An acidic surface interrupted by nonpolar side chains poses a double problem for a binder, which must compensate carboxylates for the water they lose while fitting closely against the hydrocarbon beside them. The site considered here, on an exonuclease domain-containing protein from Anopheles christyi, is of this kind, and the binder is an antibody Fv. All structures and outcomes are computed, so statements about binding describe predicted interface quality, untested by experiment.

Target sequence: MSQMSVQNLVWIDLEMTGLDVDEDRILEMACIITDSQLNIIAKGPNIIINEPDTVLDRMDSWCKDHHGKSGLIAAVKKSTYSLEQAEKDVLDFVKKYCPQRSCPMA

Starting Fv: VH: EVQLVESGGGLVQPGGSLRLSCAASGFLLFLRAIHWVRQAPGKGLEWVASIGTRSGRTSYADSVKGRFTISADTSKNTAYLQMNSLRAEDTAVYYCARVVKYPDSDTYAYDYWGQGTLVTVSS VL: DIQMTQSPSSLSASVGDRVTITCRASQSIGNYLAWYQQKPGKAPKLLIYSASSLQSGVPSRFSGSRSGTDFTLTISSLQPEDFATYYCQQMLRSYSPSTFGQGTKVEIK

Modelled complex:
């Protein structure tokens, strides 16, 4: 059994250029799968997404400082991943643990 | 690879209701905004409603406020348009469209559209 | 509300012609303008974003420009597959109202 179940939960964690979930851009995406009891079944890709300097420079001072100290800004500049590529990799991962229907997202 | 598929259109009498679905594949719906755009026969494109799928923020055209409700179920990767109190002037092909925010300009466009679903409101 | 006034409503042209379509915004919208092509029975297709940027896969004969609140779509040498209806569209935010121009039908002469 591949641990596939419709009761599995997909968890996606994002680091962004700010706190506006509708307008700010995604810099990092991580994915895990749990069962309904929150036991981790699989850890999926942790993808850092490239954004141009113009996007990074528009962040406020708190975000620049926080992401700079964590090393995220440097990793974003080095990355070759687009958001579209990251979505594809996450979808491919999720398909391994979810049946024909989408699992709930948390 | 990226695909949007509308469904739920049909013939309905004035005052009736329909729910349209926009099933997304090849991308994560909860990362994107979704819009509904309609086109009456022989007419131009008219924006109807918008949703930011994570915030739940919505906007509606004046012509549909109070009658239509846009929603999203991110667990099904699907957006919806609930249409109530339908009128003859709501007759149109209804498209759902994905919004992209371009990193080089911070501007927006609809980069993918569904094929459309026809809603006919007639006695 | 932001209104988009598109002109002309229709035009007739021959293959090889240079075609120009204009939109005017009722207020400043910066470069927050896109152009779409729609063929009968089909969904619209994105051509131009950010007033002048060519969407991937769109032929280079299409171009866009802006002067203040006036926007122009140009087809430098019209091809048979370009007979369609064209729409401009403004969108300032991902969840905000969007407005289309009335459309311009490009027909074979």
């Amino acid at each position: 059994m591949s641990q596939m179940s419709v009761q599995n939960l997909v968890w996606i964690d994002l680091e962004m250029t700010g706190l506006d979930v509708d307008e700010d851009r995604i810099l990092e995406m991580a994915c895990i799968i749990t069962d309904s009891q929150l036991n981790i079944i699989a850890k999926g890709p942790n993808i850092i997404i490239n954004e141009p300097d113009t996007v990074l420079d528009r962040m406020d001072s708190w975000c620049k400082d926080h992401h700079g100290k964590s090393g995220l800004i440097a990793a974003v500049k080095k990355s070759t991943y687009s958001l579209e590529q990251a979505e594809k990799d996450v979808l491919d991962f999720v398909k391994k643990y979810c049946p024909q229907r989408s699992c709930p997202m948390a | 690879e990226v695909q949007l598929v509308e469904s739920g259109g049909g013939l309905v009498q004035p005052g009736g209701s329909l729910r349209l679905s926009c099933a997304a594949s090849g991308f994560l719906l909860f990362l994107r905004a979704i819009h509904w755009v309609r086109q009456a026969p022989g007419k131009g494109l008219e924006w109807v409603a918008s949703i930011g799928t994570r915030s739940g923020r919505t906007s509606y055209a004046d012509s549909v406020k109070g009658r239509f409700t846009i929603s999203a179920d991110t667990s099904k990767n699907t957006a919806y348009l609930q249409m109530n109190s339908l009128r003859a002037e709501d007759t149109a092909v209804y498209y759902c469209a994905r919004v992209v925010k371009y990193p080089d300009s911070d501007t927006y466009a609809y980069d993918y559209w569904g094929q459309g679903t026809l809603v006919t409101v007639s006695s | 509300d932001i209104q988009m006034t598109q002109s002309p409503s229709s035009l007739s042209a021959s293959v090889g012609d240079r075609v120009t379509i204009t939109c005017r915004a009722s207020q400043s919208i910066g470069n927050y303008l896109a152009w779409y092509q729609q063929k009968p029975g089909k969904a619209p297709k994105l051509l131009i974003y950010s007033a002048s940027s060519l969407q991937s896969g769109v032929p280079s004969r299409f171009s866009g420009s802006r002067s203040g609140t006036d926007f122009t779509l140009t087809i430098s040498s019209l091809q048979p597959e370009d007979f369609a209806t064209y729409y401009c569209q403004q969108m300032l935010r991902s969840y905000s109202p969007s407005t289309f121009g009335q459309g311009t039908k490009v027909e074979i002469k």

Numbering is sequential along each chain and follows no antibody scheme. Binder residues carry HC or LC for the heavy or light chain, and residues outside such a label belong to the target. Each design is made from, and compared with, the best so far, called the template.

At the start, CDR-H1 covers the nonpolar region: HC L28 lies against V90 and L91, HC F30 against I12 and M105, and HC L31 against L14 and I26. Nearby, HC R32 pairs with the helical glutamates E84 and E87. CDR-H2 and CDR-L3 meet an acidic loop bearing D20, D22 and E23, while CDR-H3 reaches from E23 to R25, P52 and R58.

With HC L28->I/S55->Y/D106->Q, predicted binding is essentially unchanged. The substitutions alter the branching of the side chain at V90 and L91, replace a hydrogen-bond partner of D22, and neutralize the charge facing R58. The design cannot be placed reliably on the target, so its new contacts are unknown, and the template is kept.

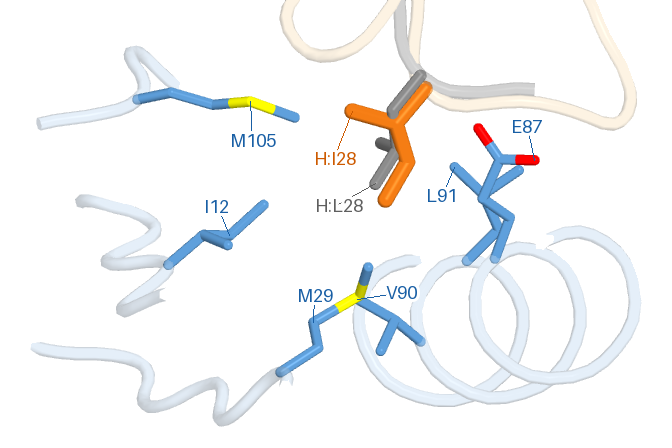
HC L28->I is shown with the old side chain in gray, the new one in orange, and target residues including E87, V90 and L91 in blue. Dashes in these pictures mark polar contacts in a single prediction; some don't hold up in repeat predictions, and the text doesn't count them.

HC F27->Y/R54->Y underperforms in silico. In the template, HC F27 only grazes E87 and L91, and HC R54 rests on V21. Removing a positive charge near the acidic loop may be costly, but no dependable pose is available to test that idea.

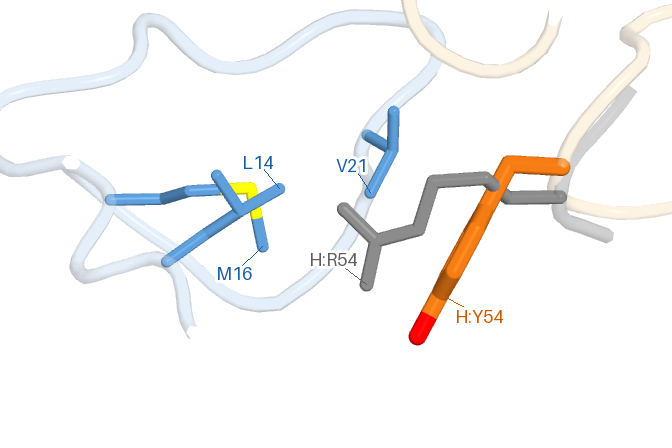
HC R54->Y is drawn with L14, M16 and V21.

HC S55->T/D106->T with LC S94->P is predicted to diminish binding. LC S94 hydrogen-bonds to the D22 backbone and to E23, and proline offers neither a hydroxyl nor a backbone NH. Threonine likewise cannot reproduce the salt bridge from HC D106 to R58. Either loss could matter, although the new geometry is uncertain.

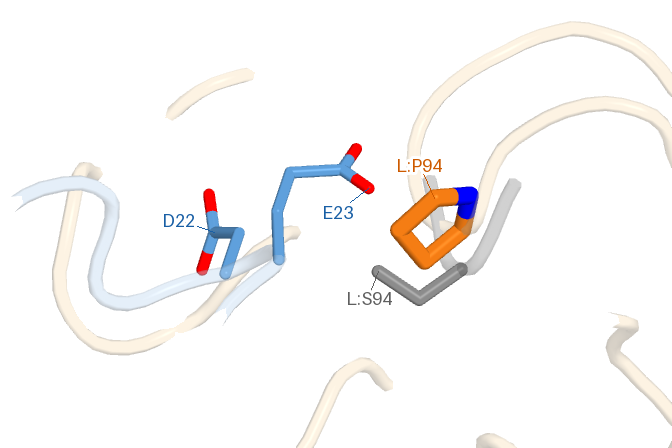
LC S94->P appears beside D22 and E23.

For HC L28->E/F30->L/R54->Y, predicted affinity is lower. A carboxylate replaces a leucine lying against V90, L91 and the acidic E87, the ring at I12 and M105 gives way to a smaller group, and the arginine at V21 is removed. All are plausible penalties, which the unresolved pose cannot separate.

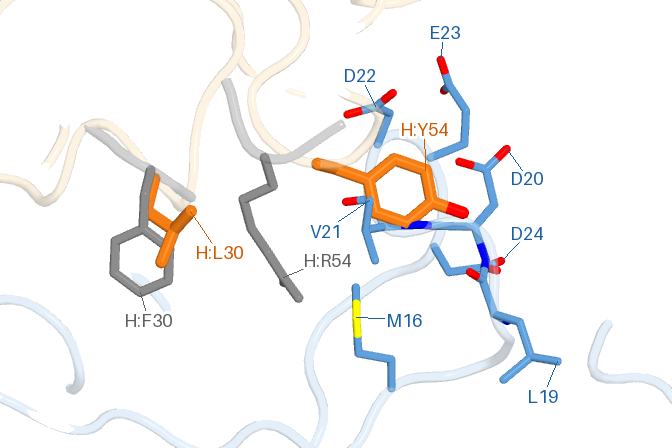
HC F30->L/R54->Y is laid onto the template's pose, with the target loop from L19 to D24.

HC L31->D/R32->L reduces predicted binding. The original leucine contacts L14, I26 and E87, and the arginine lies along L83 while pairing with E84 and E87. No clear binding mode emerges, but adding negative charge and removing positive charge probably suits this acidic helix poorly.

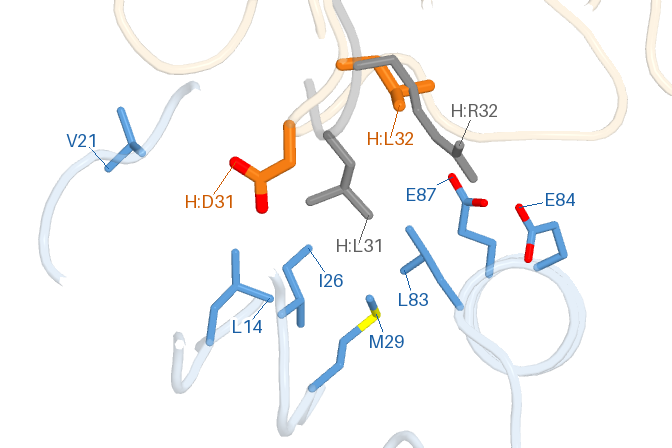
HC L31->D/R32->L is overlaid on the template's pose near L14, I26, E84 and E87.

HC F27->N/R32->H gives lower predicted affinity. A small amide replaces the peripheral ring near L91, and a shorter, mostly neutral histidine replaces the partner of E84 and E87. With the placement in doubt, the loss cannot be assigned to either substitution.

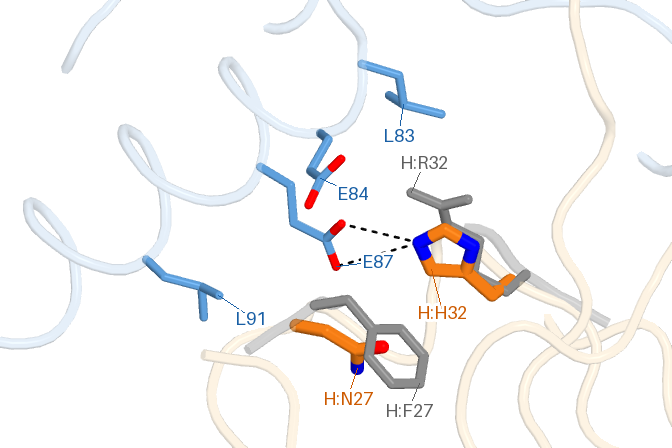
HC F27->N/R32->H is shown with L83, E84, E87 and L91.

The design HC L31->R/R32->N/S55->M underperforms in silico. It puts a charge where leucine meets L14 and I26, and gives up both the arginine at the helical glutamates and the hydroxyl bonded to D22. A mismatch of polarity is a reasonable inference, though only from the template's contacts, since the new ones are undetermined.

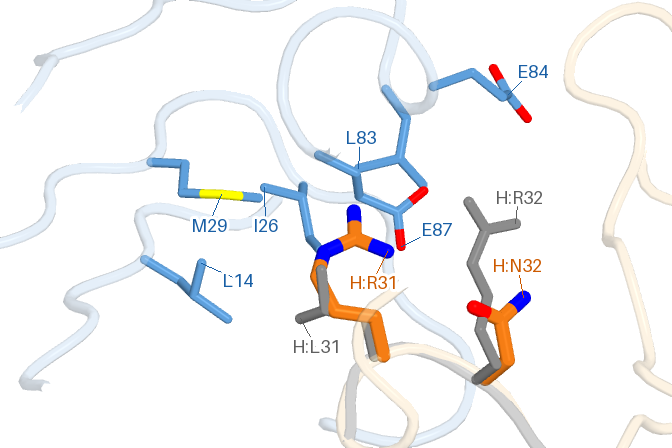
HC L31->R/R32->N is superimposed on the template's pose among L14, I26, E84 and E87.

With HC L28->R/T53->Y/S55->N, predicted binding is reduced. Arginine might complement E87, but it also inherits the nonpolar neighbors V90 and L91. The other substitutions enlarge side chains that skim or hydrogen-bond to D22. Designs with either charge at HC position 28 thus fare poorly, although neither isolates that change or yields a trustworthy pose.

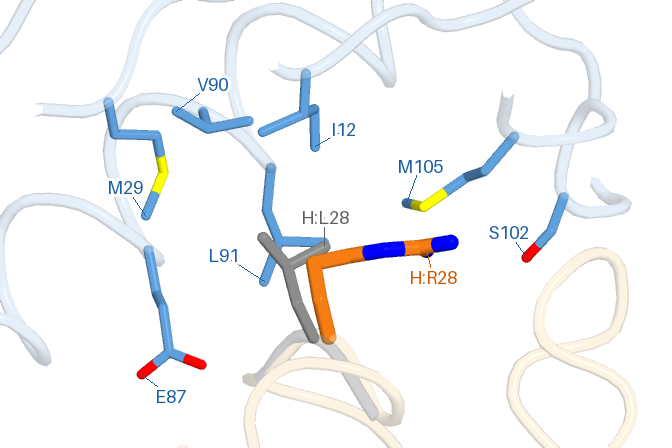
HC L28->R is placed on the template's pose near E87, V90 and L91.

HC F27->M, made alone, is predicted to boost binding, and this design becomes the template. Methionine brushes E87 and L91 as lightly as phenylalanine does, while HC L31 loses its packing against L14 and I26. The contacts do not explain the gain, though a flexible side chain may let the loop settle more easily.

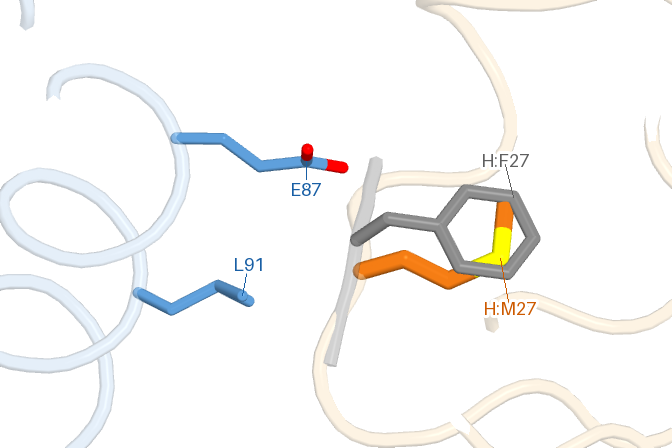
HC F27->M is drawn beside E87 and L91.

HC Y108->P with LC S94->G/Y95->I outperforms the template in silico by a wide margin, and all three substitutions are carried forward. The hydroxyls of HC Y108 and LC S94 no longer bond to the acidic loop, and the proline makes no lasting target contact. Instead, LC G94 keeps a backbone hydrogen bond to E23, and LC I95 adds one while still lying against D22. Elsewhere, HC R54 reaches L14, and the backbones of HC S55 and HC P103 bond to D22 and R58, respectively. Removing bulky tyrosines may allow a closer main-chain fit, but the credit belongs to the group.

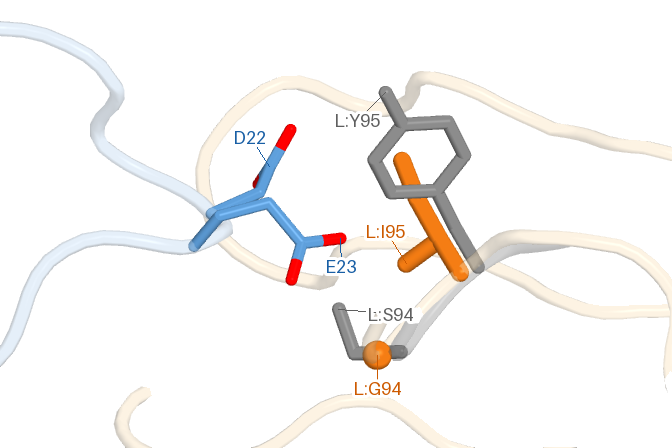
LC S94->G/Y95->I is shown with D22 and E23.

For HC Y102->F/D104->N/D106->M, predicted affinity is lower. HC D106, which in this template forms a salt bridge with R25, becomes a methionine lying across R25, V55 and R58. HC N104 only skims T54, and the backbone bonds from HC positions 103 and 104 to R58 disappear. Either ring at HC position 102 scarcely reaches R25. The added packing apparently fails to repay the lost polar contacts.

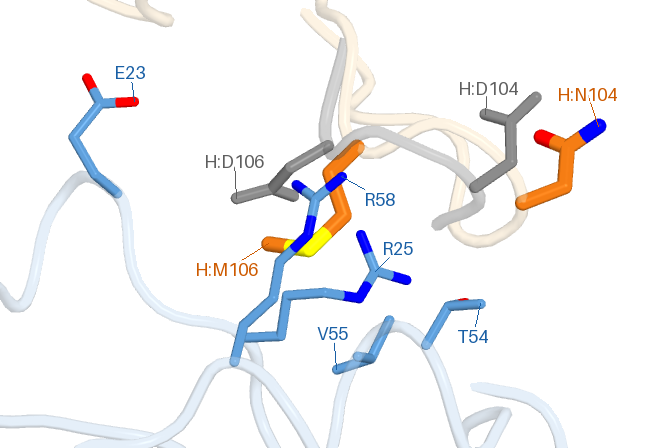
HC D104->N/D106->M appears with R25, T54, V55 and R58.

LC G94->I leaves predicted binding about the same. Isoleucine preserves the backbone bond to E23 and adds packing against it, and HC P103 gains contact with R25. However, HC D106 loses its hold on R25 and HC S55 its backbone bond to D22. These changes seem to cancel, and the template stands.

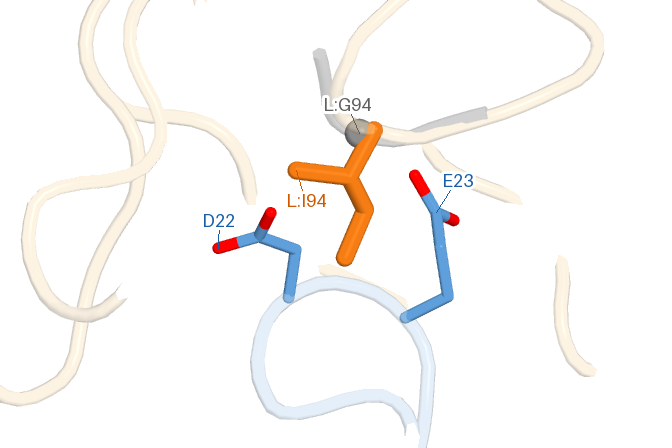
LC G94->I is drawn next to D22 and E23.

HC F30->K/G52->K/R98->N is predicted to diminish binding sharply. The phenylalanine spans I12, L14 and M105, whereas its replacement retains only M105. HC K52 gains a salt bridge with E23, but HC R32 loses one with E84, and the faint contact of HC R98 with E87 vanishes. Exchanging an aromatic ring for a charge on the nonpolar patch is a likely cause, though it is not tested alone.

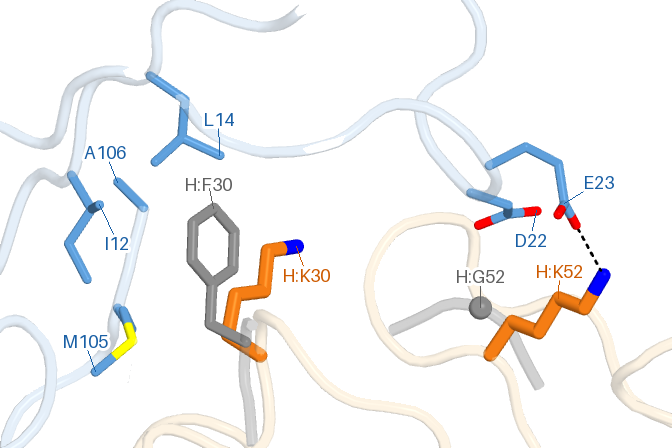
HC F30->K/G52->K is shown with I12, L14, D22, E23 and M105.

HC R57->W/V100->L with LC G94->H underperforms in silico. Tryptophan forfeits the arginine's salt bridges with D20 and D22 and hardly touches the loop. The leucine just reaches E84, while the histidine keeps the bond to E23 and adds one to the D22 backbone. CDR-H3 also trades backbone bonds to R58 for a salt bridge. The lost charge pairing at the acidic loop probably contributes to the decline.

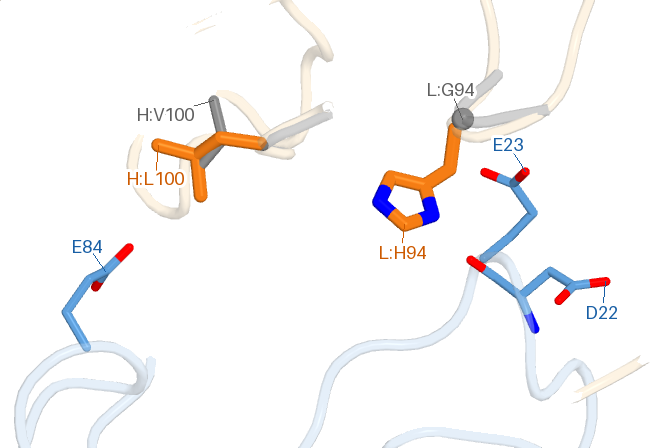
LC G94->H and HC V100->L are drawn with D22, E23 and E84.

With HC D104->N and LC G94->I, predicted binding is improved, and both substitutions enter the template. The asparagine retains the backbone bond to R58, settles against P52 and hydrogen-bonds to T54, while the isoleucine again lies against E23. In the framework, HC S75 moves from P104 to S102. Because the isoleucine alone makes little difference, the gain appears to depend on the asparagine. Context seems to matter, since the same amide makes none of these contacts alongside HC F102 and HC M106.

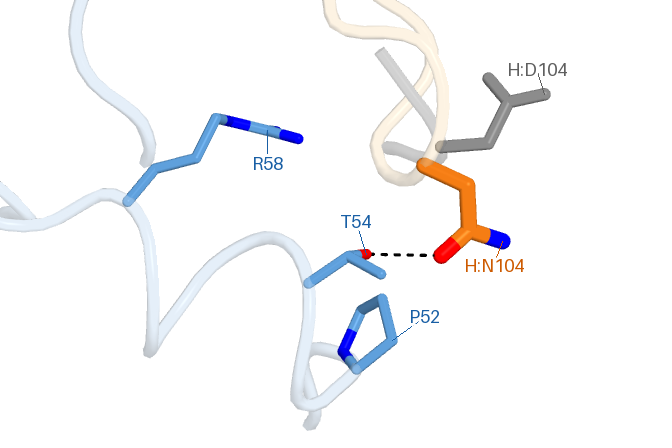
HC D104->N appears with P52, T54 and R58.

For HC L28->V/F30->Y/Y102->L, predicted affinity is much lower. The shorter valine no longer reaches V90, and the tyrosine keeps I12 and M105 but loses L14 and A106. HC position 102 remains marginal to R25. The whole pose shifts, and HC R54 leaves L14. This suggests that the nonpolar patch is sensitive even to modest changes in shape and polarity, although the individual effects are unresolved.

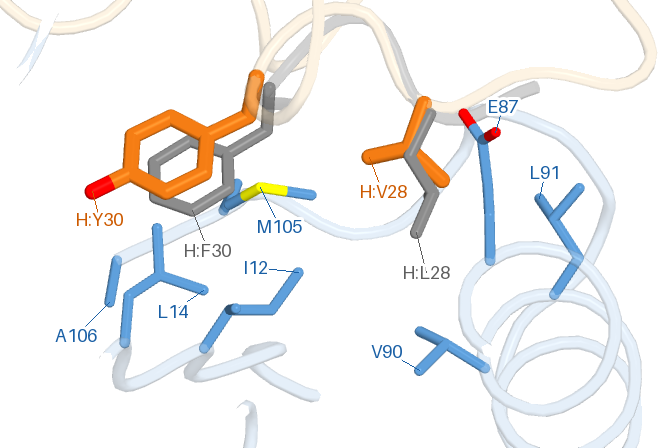
HC L28->V/F30->Y is shown among I12, L14, V90, L91, M105 and A106.

After HC R32->H, predicted binding is effectively unchanged, and arginine stays in the template. Histidine replaces the salt bridge to E87 with a hydrogen bond and packing against the same residue. In this setting, a polar partner for E87 seems sufficient without a full positive charge.

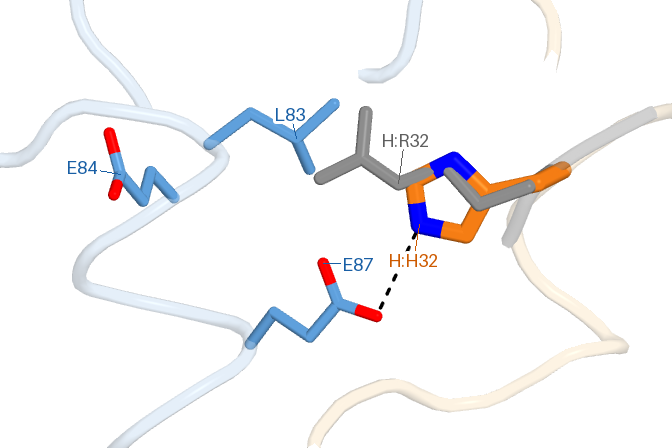
HC R32->H is drawn with L83, E84 and E87.

HC R57->K/P103->Y with LC R93->F is predicted to diminish binding. Lysine keeps the charge of HC R57 but not its salt bridges to D20 and D22, and phenylalanine keeps the contact of LC R93 with E23 but not its pairing with D20. The tyrosine spreads over N50, E51 and P52 and bonds to N50 and R25, while the proline's bond to R58 and that of HC N104 to T54 are lost. As with tryptophan at HC position 57, the result suggests that the aspartates favor arginine's long reach and forked tip.

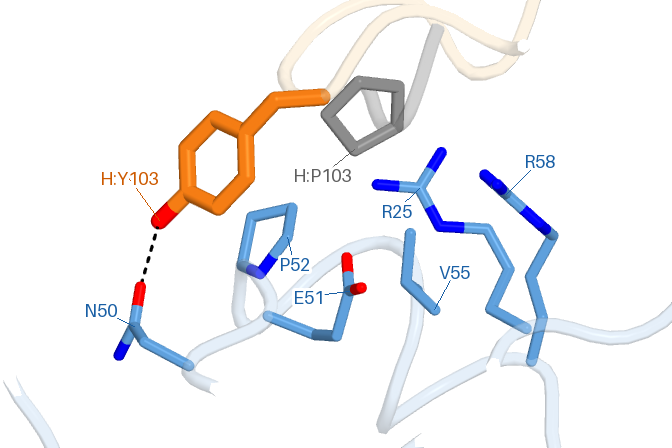
HC P103->Y appears with R25, N50, E51, P52 and R58.

The best design overall carries HC F27->M/D104->N/Y108->P and LC S94->I/Y95->I. It far outperforms the starting Fv in silico, and its interface is predicted with moderate confidence.

Final Fv: VH: EVQLVESGGGLVQPGGSLRLSCAASGMLLFLRAIHWVRQAPGKGLEWVASIGTRSGRTSYADSVKGRFTISADTSKNTAYLQMNSLRAEDTAVYYCARVVKYPNSDTPAYDYWGQGTLVTVSS VL: DIQMTQSPSSLSASVGDRVTITCRASQSIGNYLAWYQQKPGKAPKLLIYSASSLQSGVPSRFSGSRSGTDFTLTISSLQPEDFATYYCQQMLRIISPSTFGQGTKVEIK

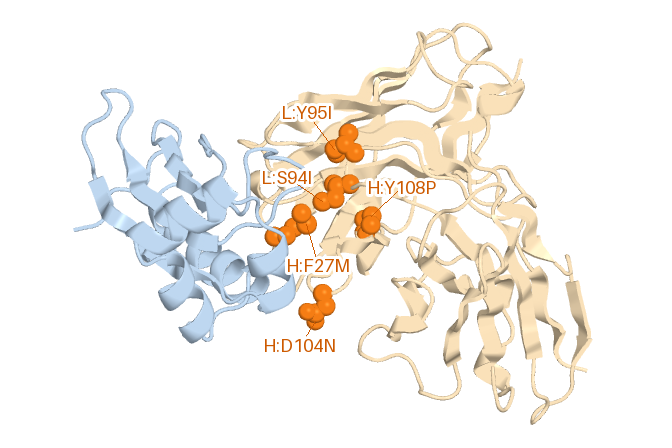
The final complex is shown with the target in pale blue, the binder in pale orange, and side chains that differ from the start as orange spheres.

On this target, the predictions favor well-fitted hydrocarbon at the nonpolar patch: HC L28 against V90 and L91, HC F30 across I12, L14, M105 and A106, and HC L31 against L14 and M29. At its edge, methionine is preferred to phenylalanine at HC position 27, and either arginine or histidine at HC position 32 serves E87. The acidic loop is best matched by the arginines HC R57, at D20 and D22, and LC R93, at D20, supported by HC R54 at V21, HC S55 at D22 and HC K101 at E23.

Main-chain hydrogen bonds to E23 are also favored, with glycine or isoleucine at LC position 94, accompanied by LC I95 and HC P108 in place of tyrosines. Toward P52, T54 and R58, the preferred set is HC P103, a neutral amide at HC position 104 and the carboxylate of HC D106. The changes to avoid, judged from designs with several substitutions at once, are charges or ill-fitting shapes on the nonpolar patch and removal of the arginines around the acidic loop, even when new contacts appear elsewhere.